User: The target is an acyl carrier protein from Burkholderiales: MSNKERYDQVFEKCFSVQPGVLDEKFVYNCIPAWDSVGHMGLIAALEEEFDIMMDTEDIIEFGSYTVGIEKLKKYGVDISA
The starting antibody Fv, numbered sequentially along each chain, is: VH: DVQLQESGPSLVKPSQTLSLTCSVTGDSITSDHWSWIRKFPGNRLEYMGFVTRSGFAFYNPSLKSRISITRDTSKNQYYLDLNSVTTEDTATYYCANYMGTYWGQGTLVTVSA VL: DIVLTQSPATLSVTPGNSVSLSCRASQSVGSELHWYQQKSHESPRLLIKYASERVSGIPSRFSGSGSGTDFTLSINSVETEDFGMYFCQQRQLISITFGGGTKLEIK

This is the structural model for those sequences.
């Protein structure tokens, strides 16, 4: 699977959503499931999927689906590839 | 020398929106995360939420349907909006940075008809 | 939600004596526990961060200990300026809560 497919599947599983909603409008609190608990669940799932450990500031600043794509570059994960 | 100062009304009527401003001097608000905290009569503190360096906001779940924290980087200010207030929202409101090393002096807001 | 329970609610002490203030978390917070002091008519003041790390400028008579769920703030040889409220706070990234506070007052 591509990194984008892996990234999208993490979001789909964590929030029970379809790929079509995953765009620049998919942000923290846009659905009830993405609250503080859902946020930490998302981070943990991404860390496990890509075998990374995100810095505190990157976790706090992970405010949207598209911001997350940029954050993962720091950890050697290129989602657009 | 970072300084924070709260400003806004001291009296708000029930069902209205409580709106406060925190003015930050001595640093850019894009250099930190910035919080709102309130102290109720009886000395209980409640962490209300914060806005991140990039402008995203996280809220206390108990307030999530009523609260908005925003900022204006050109004015170096950030804001609290608390909707549909009741007398239970009477408190001293503080702005502070995320780590709690800088605090404003606090502003008492009374919610009363 | 992580609940922080502080005890005792009020602690009366004669200046010069030492005291310990307790904070218990409803679940483990690791070392993400911080202590604040608030005197009458003042804003909260951070004393201890990360359970045991004293903030610059805080007198050495203040110290913190503990991890997980049980935390203690110790004040050796209490001085008259130490009277006021003491709060613990947990801060695990986007999850932040305060304890109910302990009032330290003159005996």
């Amino acid at each position: 699977m591509s990194n984008k497919e892996r990234y999208d599947q993490v979001f789909e599983k964590c929030f029970s959503v379809q790929p079509g909603v995953l765009d620049e409008k998919f942000v923290y609190n846009c659905i009830p499931a993405w609250d503080s608990v859902g946020h930490m669940g998302l981070i943990a799932a991404l860390e496990e999927e890509f075998d990374i450990m995100m810095d505190t500031e990157d976790i706090i600043e992970f405010g949207s689906y598209t911001v997350g794509i940029e954050k993962l570059k720091k950890y050697g994960v290129d989602i657009s590839a | 020398d970072v300084q924070l100062q709260e400003s806004g009304p001291s009296l708000v009527k029930p069902s209205q929106t409580l709106s406060l401003t925190c003015s930050v001097t001595g640093d850019s608000i894009t250099s930190d995360h910035w919080s709102w905290i309130r102290k109720f009569p009886g000395n209980r503190l409640e962490y209300m939420g914060f806005v991140t360096r990039s402008g995203f906001a996280f809220y206390n779940p108990s307030l999530k349907s009523r609260i908005s924290i925003t900022r204006d980087t050109s004015k170096n200010q950030y804001y609290l909006d608390l909707n549909s207030v009741t007398t239970e929202d009477t408190a001293t409101y503080y702005c502070a940075n995320y780590m709690g090393t800088y605090w404003g002096q606090g502003t008492l807001v009374t919610v009363s008809a | 939600d992580i609940v922080l329970t502080q005890s005792p609610a009020t602690l009366s002490v004669t200046p010069g004596n030492s005291v310990s203030l307790s904070c218990r978390a409803s679940q483990s917070v690791g070392s993400e526990l911080h202590w604040y002091q608030q005197k009458s008519h003042e804003s909260p003041r951070l004393l201890i961060k990360y359970a045991s790390e004293r903030v610059s400028g805080i007198p050495s008579r203040f110290s913190g200990s503990g991890s997980g769920t049980d935390f203690t703030l110790s004040i050796n040889s209490v001085e008259t300026e130490d009277f006021g409220m003491y709060f613990c706070q947990q801060r695990q990234l986007i999850s932040i809560t305060f304890g109910g506070g302990t009032k330290l007052e003159i005996k």

Expert: Every structure and binding outcome here comes from computation, not experiment.

User: How would heavy-chain histidine 33 to phenylalanine, with heavy-chain tyrosine 98 to phenylalanine, change engagement with the target?

Expert: His33, in CDR-H1, hydrogen-bonds to target Glu57 and rests against Ile60 and Glu61; Tyr98, in CDR-H3, also meets Ile60. Predicted engagement weakens sharply, with no reliable pose. Phenylalanine cannot hydrogen-bond to Glu57, a plausible cost, but neither replacement is isolated.

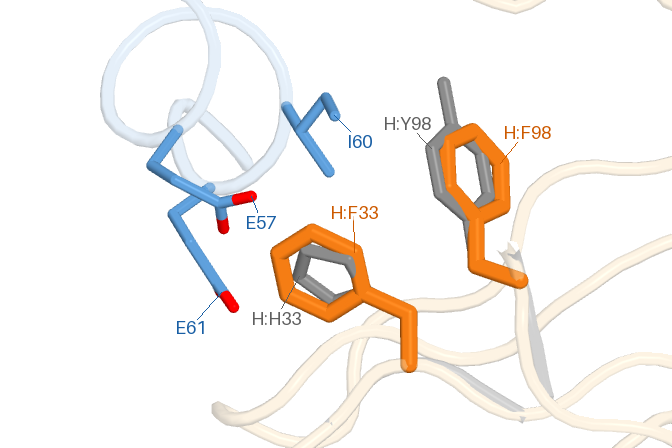
Heavy-chain His33 and Tyr98 (old, gray) to phenylalanine (new, orange), overlaid on the reference pose near target Glu57, Ile60 and Glu61 (blue). These views use one predicted model apiece and draw its polar contacts as dashes; the description keeps to bonds found in a majority of the models.

User: Would heavy-chain phenylalanine 58 to tryptophan hurt the binder's grip?

Expert: This CDR-H2 ring lies against target Tyr28, His39 and Ile60. Yes, predicted binding falls steeply. No dependable pose emerges, perhaps because the double ring is too bulky here.

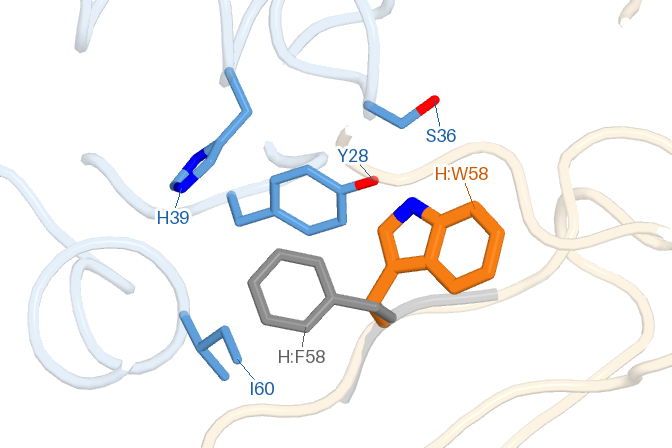
Heavy-chain Phe58 to tryptophan, overlaid on the reference pose near target Tyr28, His39 and Ile60.

User: Your verdict on heavy-chain threonine 52 to lysine plus heavy-chain tyrosine 59 to alanine: help, hindrance or neither?

Expert: Both are in CDR-H2. Thr52 contacts target Ile60 and hydrogen-bonds to Glu61, while Tyr59 grazes Asn29. A large predicted hindrance, leaving the pose uncertain. Lysine may be too long despite its complementary charge, though the alanine could also be responsible.

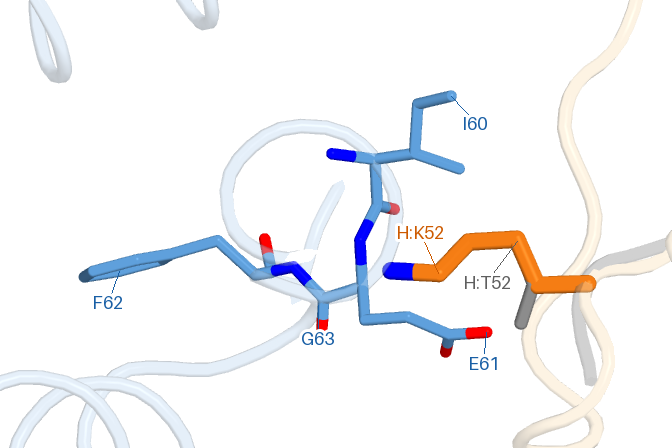
Heavy-chain Thr52 to lysine, overlaid on the reference pose near target Ile60 and Glu61.

User: How does heavy-chain methionine 99 to arginine alter recognition?

Expert: Met99, in CDR-H3, has no lasting target contact. Predicted recognition is essentially unchanged. The arginine only brushes target Glu57, apparently too loosely for its charge to count, and heavy-chain His33 loses contact with target Glu61. The starting design remains the reference.

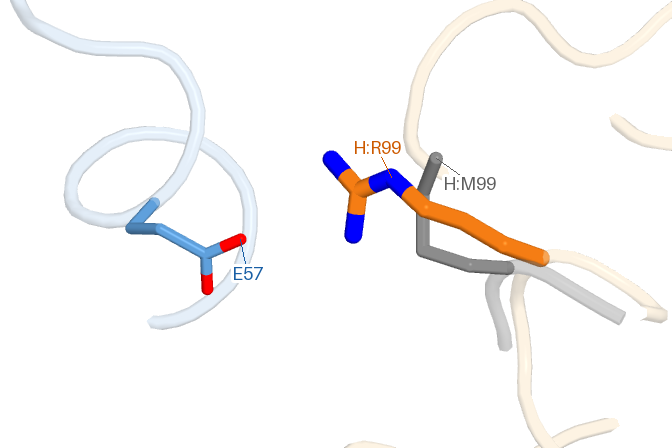
Heavy-chain Met99 to arginine near target Glu57.

User: Thinking about heavy-chain phenylalanine 56 to valine. Worth it?

Expert: Phe56, in CDR-H2, covers target Gly63 and Val67. Probably not; binding is predicted to fall, and the pose is unreliable. A flat ring can lie close to the backbone exposed at a glycine, which short, branched valine may not reach.

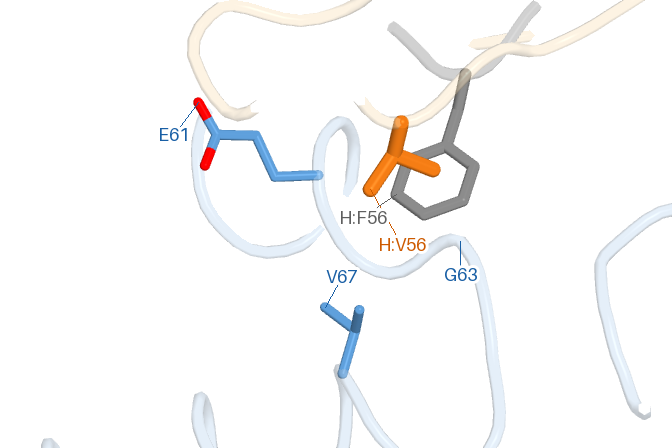
Heavy-chain Phe56 to valine near target Gly63 and Val67.

User: How would heavy-chain phenylalanine 50 to tryptophan change engagement?

Expert: Phe50, in CDR-H2, presses against target Ile60. Modelled engagement weakens, with no trustworthy pose. Several binder side chains surround that isoleucine, so a larger ring probably crowds them.

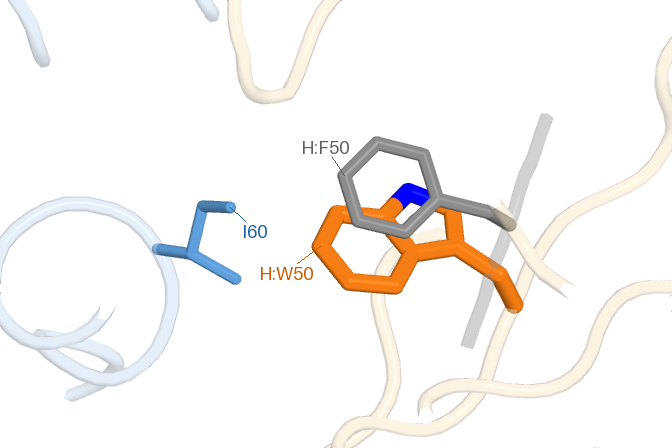
Heavy-chain Phe50 to tryptophan near target Ile60.

User: Would heavy-chain phenylalanine 58 to tyrosine hurt the grip?

Expert: This is the ring against target Tyr28, His39 and Ile60. No, predicted binding holds steady. Tyrosine keeps those contacts and hydrogen-bonds to the Ile60 backbone, while heavy-chain His33 slips off target Glu61. The new bond may merely repay the cost of taking a hydroxyl out of water. The reference keeps phenylalanine.

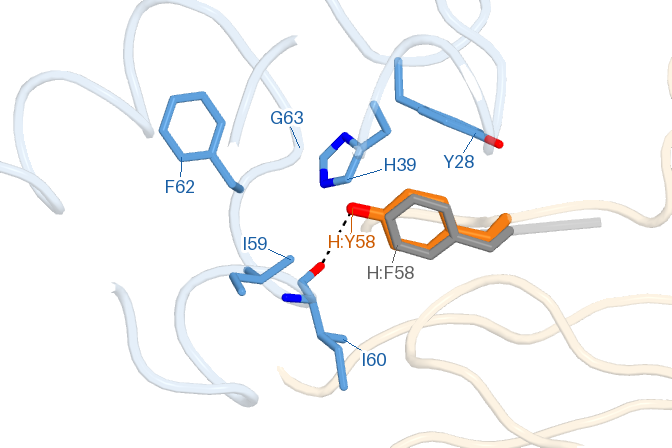
Heavy-chain Phe58 to tyrosine near target Tyr28, His39 and Ile60.

User: Is heavy-chain tyrosine 98 to asparagine a help, a hindrance or neither?

Expert: Tyr98 sits against target Ile60. A major hindrance is predicted, and the complex has no convincing pose. Small, polar asparagine is probably a poor cover for that hydrophobic side chain.

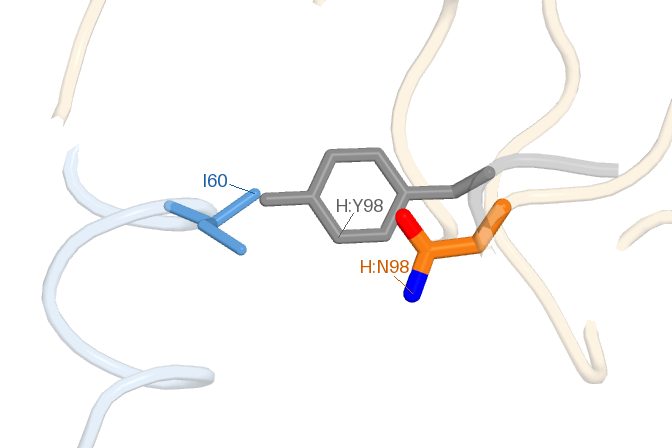
Heavy-chain Tyr98 to asparagine, overlaid on the reference pose near target Ile60.

User: How does heavy-chain threonine 52 to serine alter recognition?

Expert: Thr52 touches target Ile60 and hydrogen-bonds to Glu61. Predicted recognition improves, making this variant the reference. Serine only skims both residues. Elsewhere, heavy-chain Tyr59 gains a backbone hydrogen bond to target Ser36, and light-chain Leu93 leaves target Thr56. Removing the methyl group may let CDR-H2 settle differently.

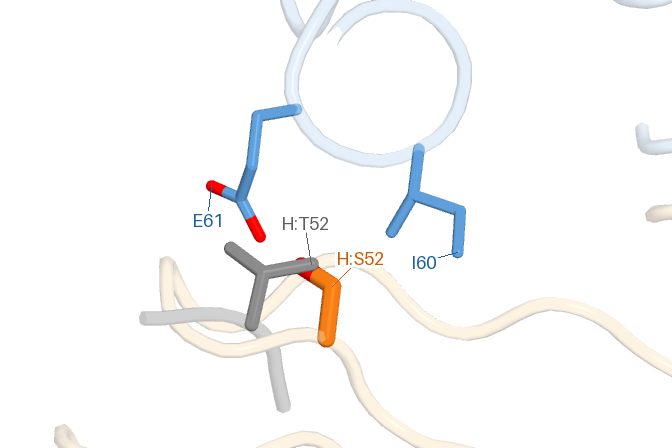
Heavy-chain Thr52 to serine near target Ile60 and Glu61.

User: Thinking about heavy-chain methionine 99 to arginine with light-chain arginine 91 to serine. Worth it?

Expert: Neither Met99 nor Arg91, in CDR-L3, touches the target consistently. Probably, yes: a large gain is predicted, and both enter the reference. The new residues make no stable target contact either. Light-chain Ile94 shifts from target Ser36 to Ile59 and Ile60, light-chain Leu93 loosens from target Ile59, and heavy-chain Arg53 loses a backbone hydrogen bond to target Glu61.

The effect seems indirect, perhaps through reshaped loops. Arg99 alone was neutral in the earlier reference, but Ser91 has not been isolated, so the credit belongs to the pair.

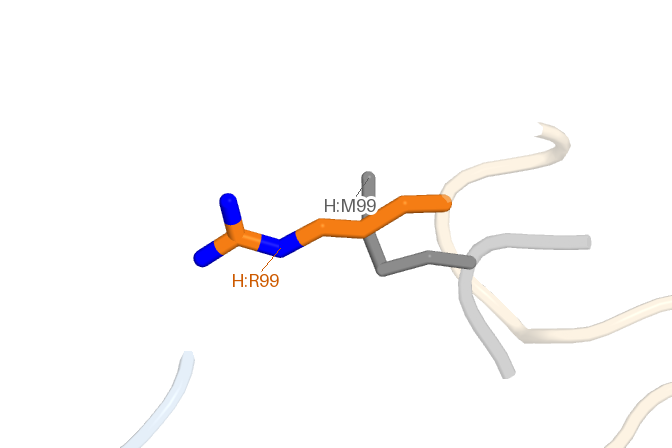
Heavy-chain Met99 to arginine, with no target residue close enough to draw.

User: How would heavy-chain alanine 57 to isoleucine, with heavy-chain tyrosine 59 to serine, change engagement?

Expert: These CDR-H2 residues make backbone hydrogen bonds, Ala57 to target Tyr28 and Tyr59 to target Ser36. Predicted engagement weakens greatly. Both bonds vanish, Ile57 just grazes target Thr56, and heavy-chain Lys64 loses its salt bridge to target Asp35. Even backbone bonds can depend on side chains, which here may help position the strand.

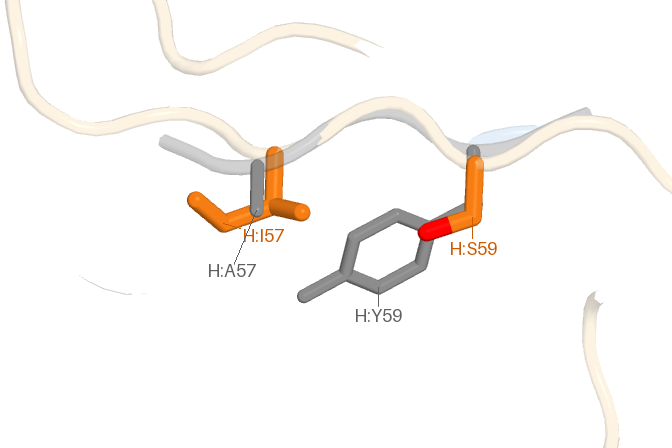
Heavy-chain Ala57 to isoleucine and Tyr59 to serine, with the old binder overlaid on the new pose and no target residue close enough to draw.

User: Would heavy-chain phenylalanine 56 to glutamine hurt the grip?

Expert: Phe56 now lies against target Tyr28 and Gly63. Yes, predicted binding weakens. The pose changes, with glutamine touching target Thr56 and hydrogen-bonding to the Met54 backbone. Taken with the valine result, this suggests the original patch favors an aromatic ring.

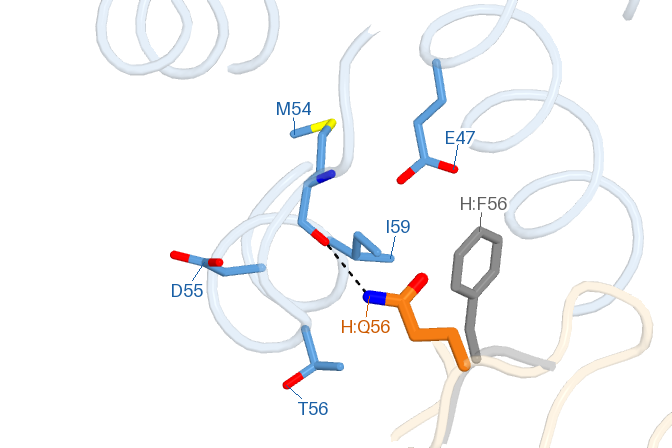
Heavy-chain Phe56 to glutamine near target Met54 and Thr56, with the old binder overlaid on the new pose.

User: Your verdict on heavy-chain tyrosine 59 to tryptophan plus light-chain leucine 93 to tyrosine?

Expert: Tyr59 has its backbone bond to target Ser36; Leu93, in CDR-L3, lightly touches target Met40, Ile43, Ala44, Glu47 and Ile59. A large predicted hindrance. Trp59 trades the bond for contact with target Asn29, and Tyr93 meets target Met40, Thr56 and Ile59.

Heavy-chain Ser52, Arg53 and Ser54 gain hydrogen bonds to target Glu61. However, heavy-chain Phe56, heavy-chain Tyr98 and light-chain Ile94 lose target Tyr28, Thr56 and Ile59, respectively. Those losses may outweigh the gains, and either replacement could be the cause.

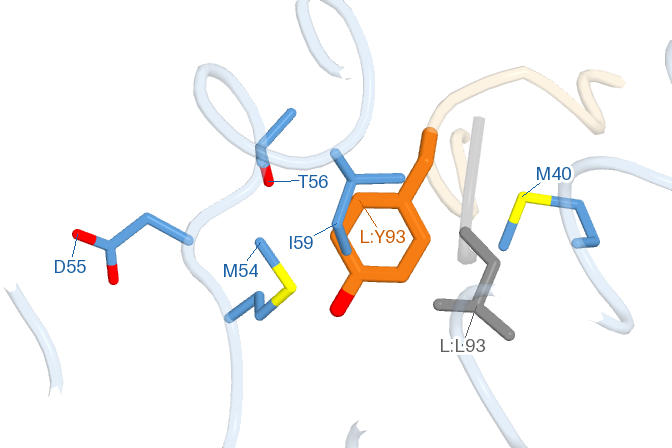
Light-chain Leu93 to tyrosine near target Met40, Thr56 and Ile59, with the old binder overlaid on the new pose.

User: How does heavy-chain phenylalanine 50 to tryptophan, with light-chain isoleucine 94 to threonine, alter recognition?

Expert: Phe50 contacts target Ile60, and Ile94, in CDR-L3, contacts target Met40, Ile59 and Ile60. Predicted recognition becomes much worse, with no settled pose. Trp50 was already unfavorable alone. Threonine may add to the cost by bringing a hydroxyl onto a hydrophobic patch.

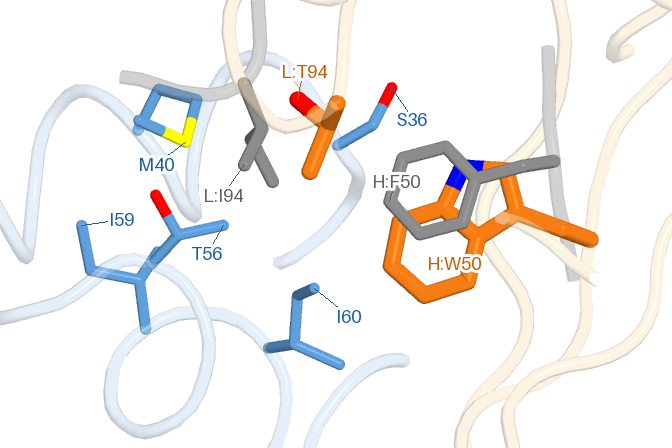
Light-chain Ile94 to threonine and heavy-chain Phe50 to tryptophan near target Met40, Ile59 and Ile60.

User: Thinking about heavy-chain phenylalanine 58 to serine. Worth it?

Expert: Phe58 now spans target Tyr28, Ser36, His39 and Ile60. Probably not; predicted binding drops sharply. The binder adopts another pose, where serine merely brushes target Thr56. With serine and tryptophan both unfavorable and tyrosine tolerated, this site seems sized for a single ring.

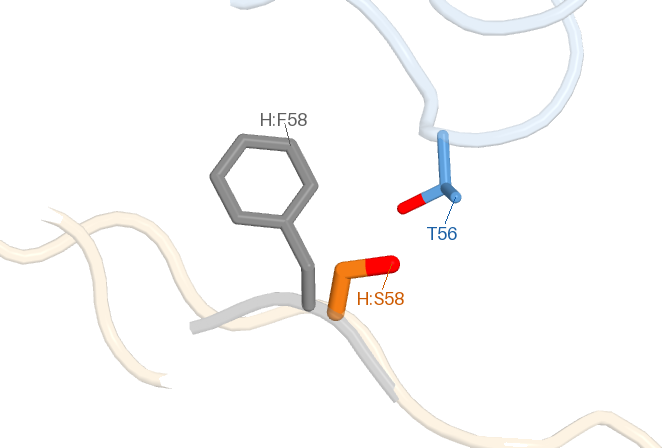
Heavy-chain Phe58 to serine near target Thr56, with the old binder overlaid on the new pose.

User: How would heavy-chain arginine 53 to asparagine change engagement?

Expert: Arg53, in CDR-H2, forms a salt bridge with target Glu57. Computed engagement weakens severely, and no credible pose remains. Asparagine is shorter and uncharged, so it probably cannot stand in as the glutamate's partner.

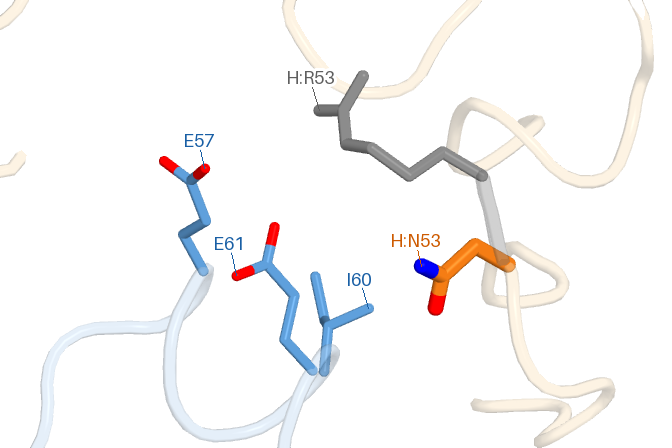
Heavy-chain Arg53 to asparagine near target Glu57, Ile60 and Glu61.

User: Would light-chain leucine 93 to phenylalanine hurt the grip?

Expert: Leu93 has only glancing contact with target Met40, Ile43, Ala44, Glu47 and Ile59. No, predicted binding improves, and this becomes the reference. The ring nestles against target His39, Met40, Ile59 and Ile60, probably filling this largely hydrophobic site better. The gain comes despite heavy-chain Phe58 leaving target Ile60, light-chain Ile94 leaving target Ile59, and heavy-chain Lys64 losing its salt bridge to target Asp35. The earlier Tyr93 came paired with heavy-chain Trp59, so its hydroxyl cannot be singled out for blame.

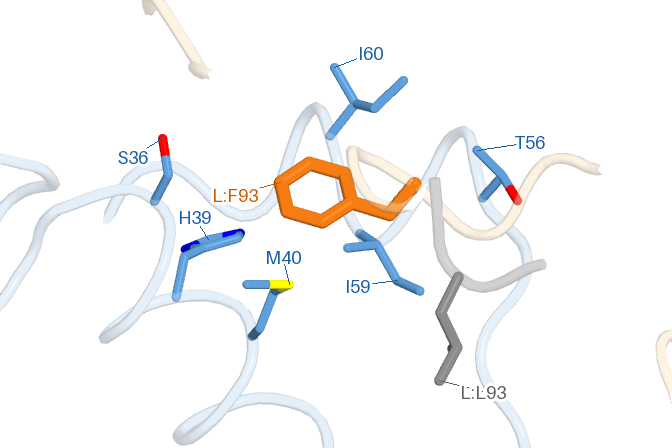
Light-chain Leu93 to phenylalanine near target His39, Met40, Ile59 and Ile60, with the old binder overlaid on the new pose.

User: Is heavy-chain histidine 33 to aspartate a help, a hindrance or neither?

Expert: His33 hydrogen-bonds to target Glu57 and touches Ile60. A large predicted hindrance, with the pose left in doubt. Aspartate likely loses the bond and is repelled by target Glu57 and Glu61.

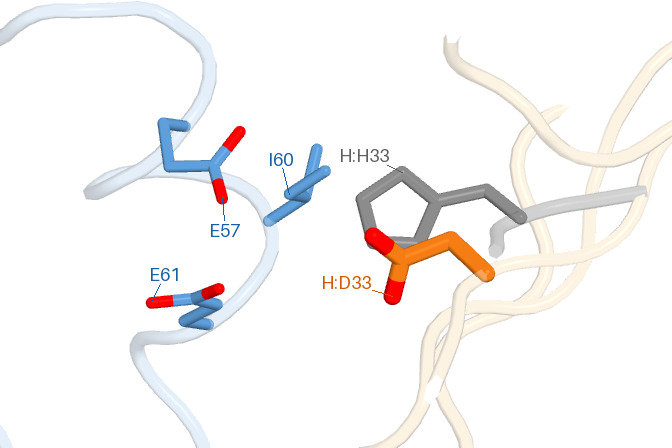
Heavy-chain His33 to aspartate near target Glu57, Ile60 and Glu61.

User: Which design comes out best overall?

Expert: The one carrying heavy-chain Ser52 and Arg99 with light-chain Ser91 and Phe93. It is predicted to bind far better than the start, with a confidently modelled interface: VH: DVQLQESGPSLVKPSQTLSLTCSVTGDSITSDHWSWIRKFPGNRLEYMGFVSRSGFAFYNPSLKSRISITRDTSKNQYYLDLNSVTTEDTATYYCANYRGTYWGQGTLVTVSA VL: DIVLTQSPATLSVTPGNSVSLSCRASQSVGSELHWYQQKSHESPRLLIKYASERVSGIPSRFSGSGSGTDFTLSINSVETEDFGMYFCQQSQFISITFGGGTKLEIK

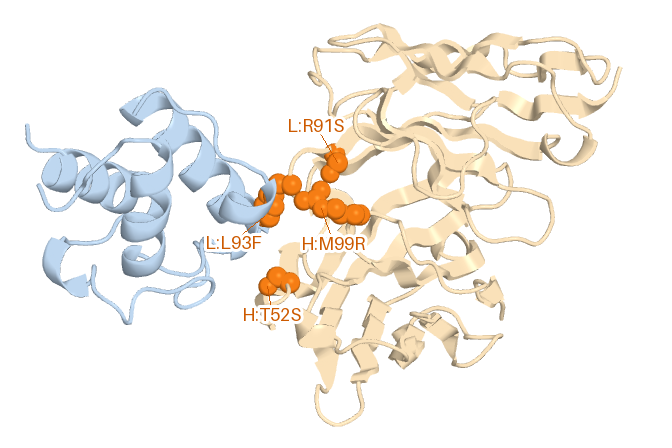
The final complex, with the target pale blue, the binder pale orange and the replaced side chains as orange spheres.

User: What does this target want from a binder?

Expert: The predictions favor hydrophobic cover for its helical patch of Met40, Ile59 and Ile60. Heavy-chain Phe50 and Tyr98 and light-chain Phe93 surround target Ile60, while light-chain Phe93 and Ile94 cover target Met40. Single aromatic rings also suit heavy-chain 56 and 58, against target loop residues Tyr28 and Gly63 and helical His39.

The target's acidic residues call for positive charge or hydrogen-bond donors: heavy-chain Arg53 and His33 for Glu57, and heavy-chain Ser54 for Glu61. The predictions also favor a small serine at heavy-chain 52, heavy-chain Arg99 paired with light-chain Ser91, and keeping heavy-chain Ala57 and Tyr59 with their backbone bonds to target Tyr28 and Ser36.

They disfavor tryptophan at heavy-chain 50 or 58, smaller nonaromatic residues at heavy-chain 56, 58 or 98, and removing positive charge or adding negative charge beside target Glu57.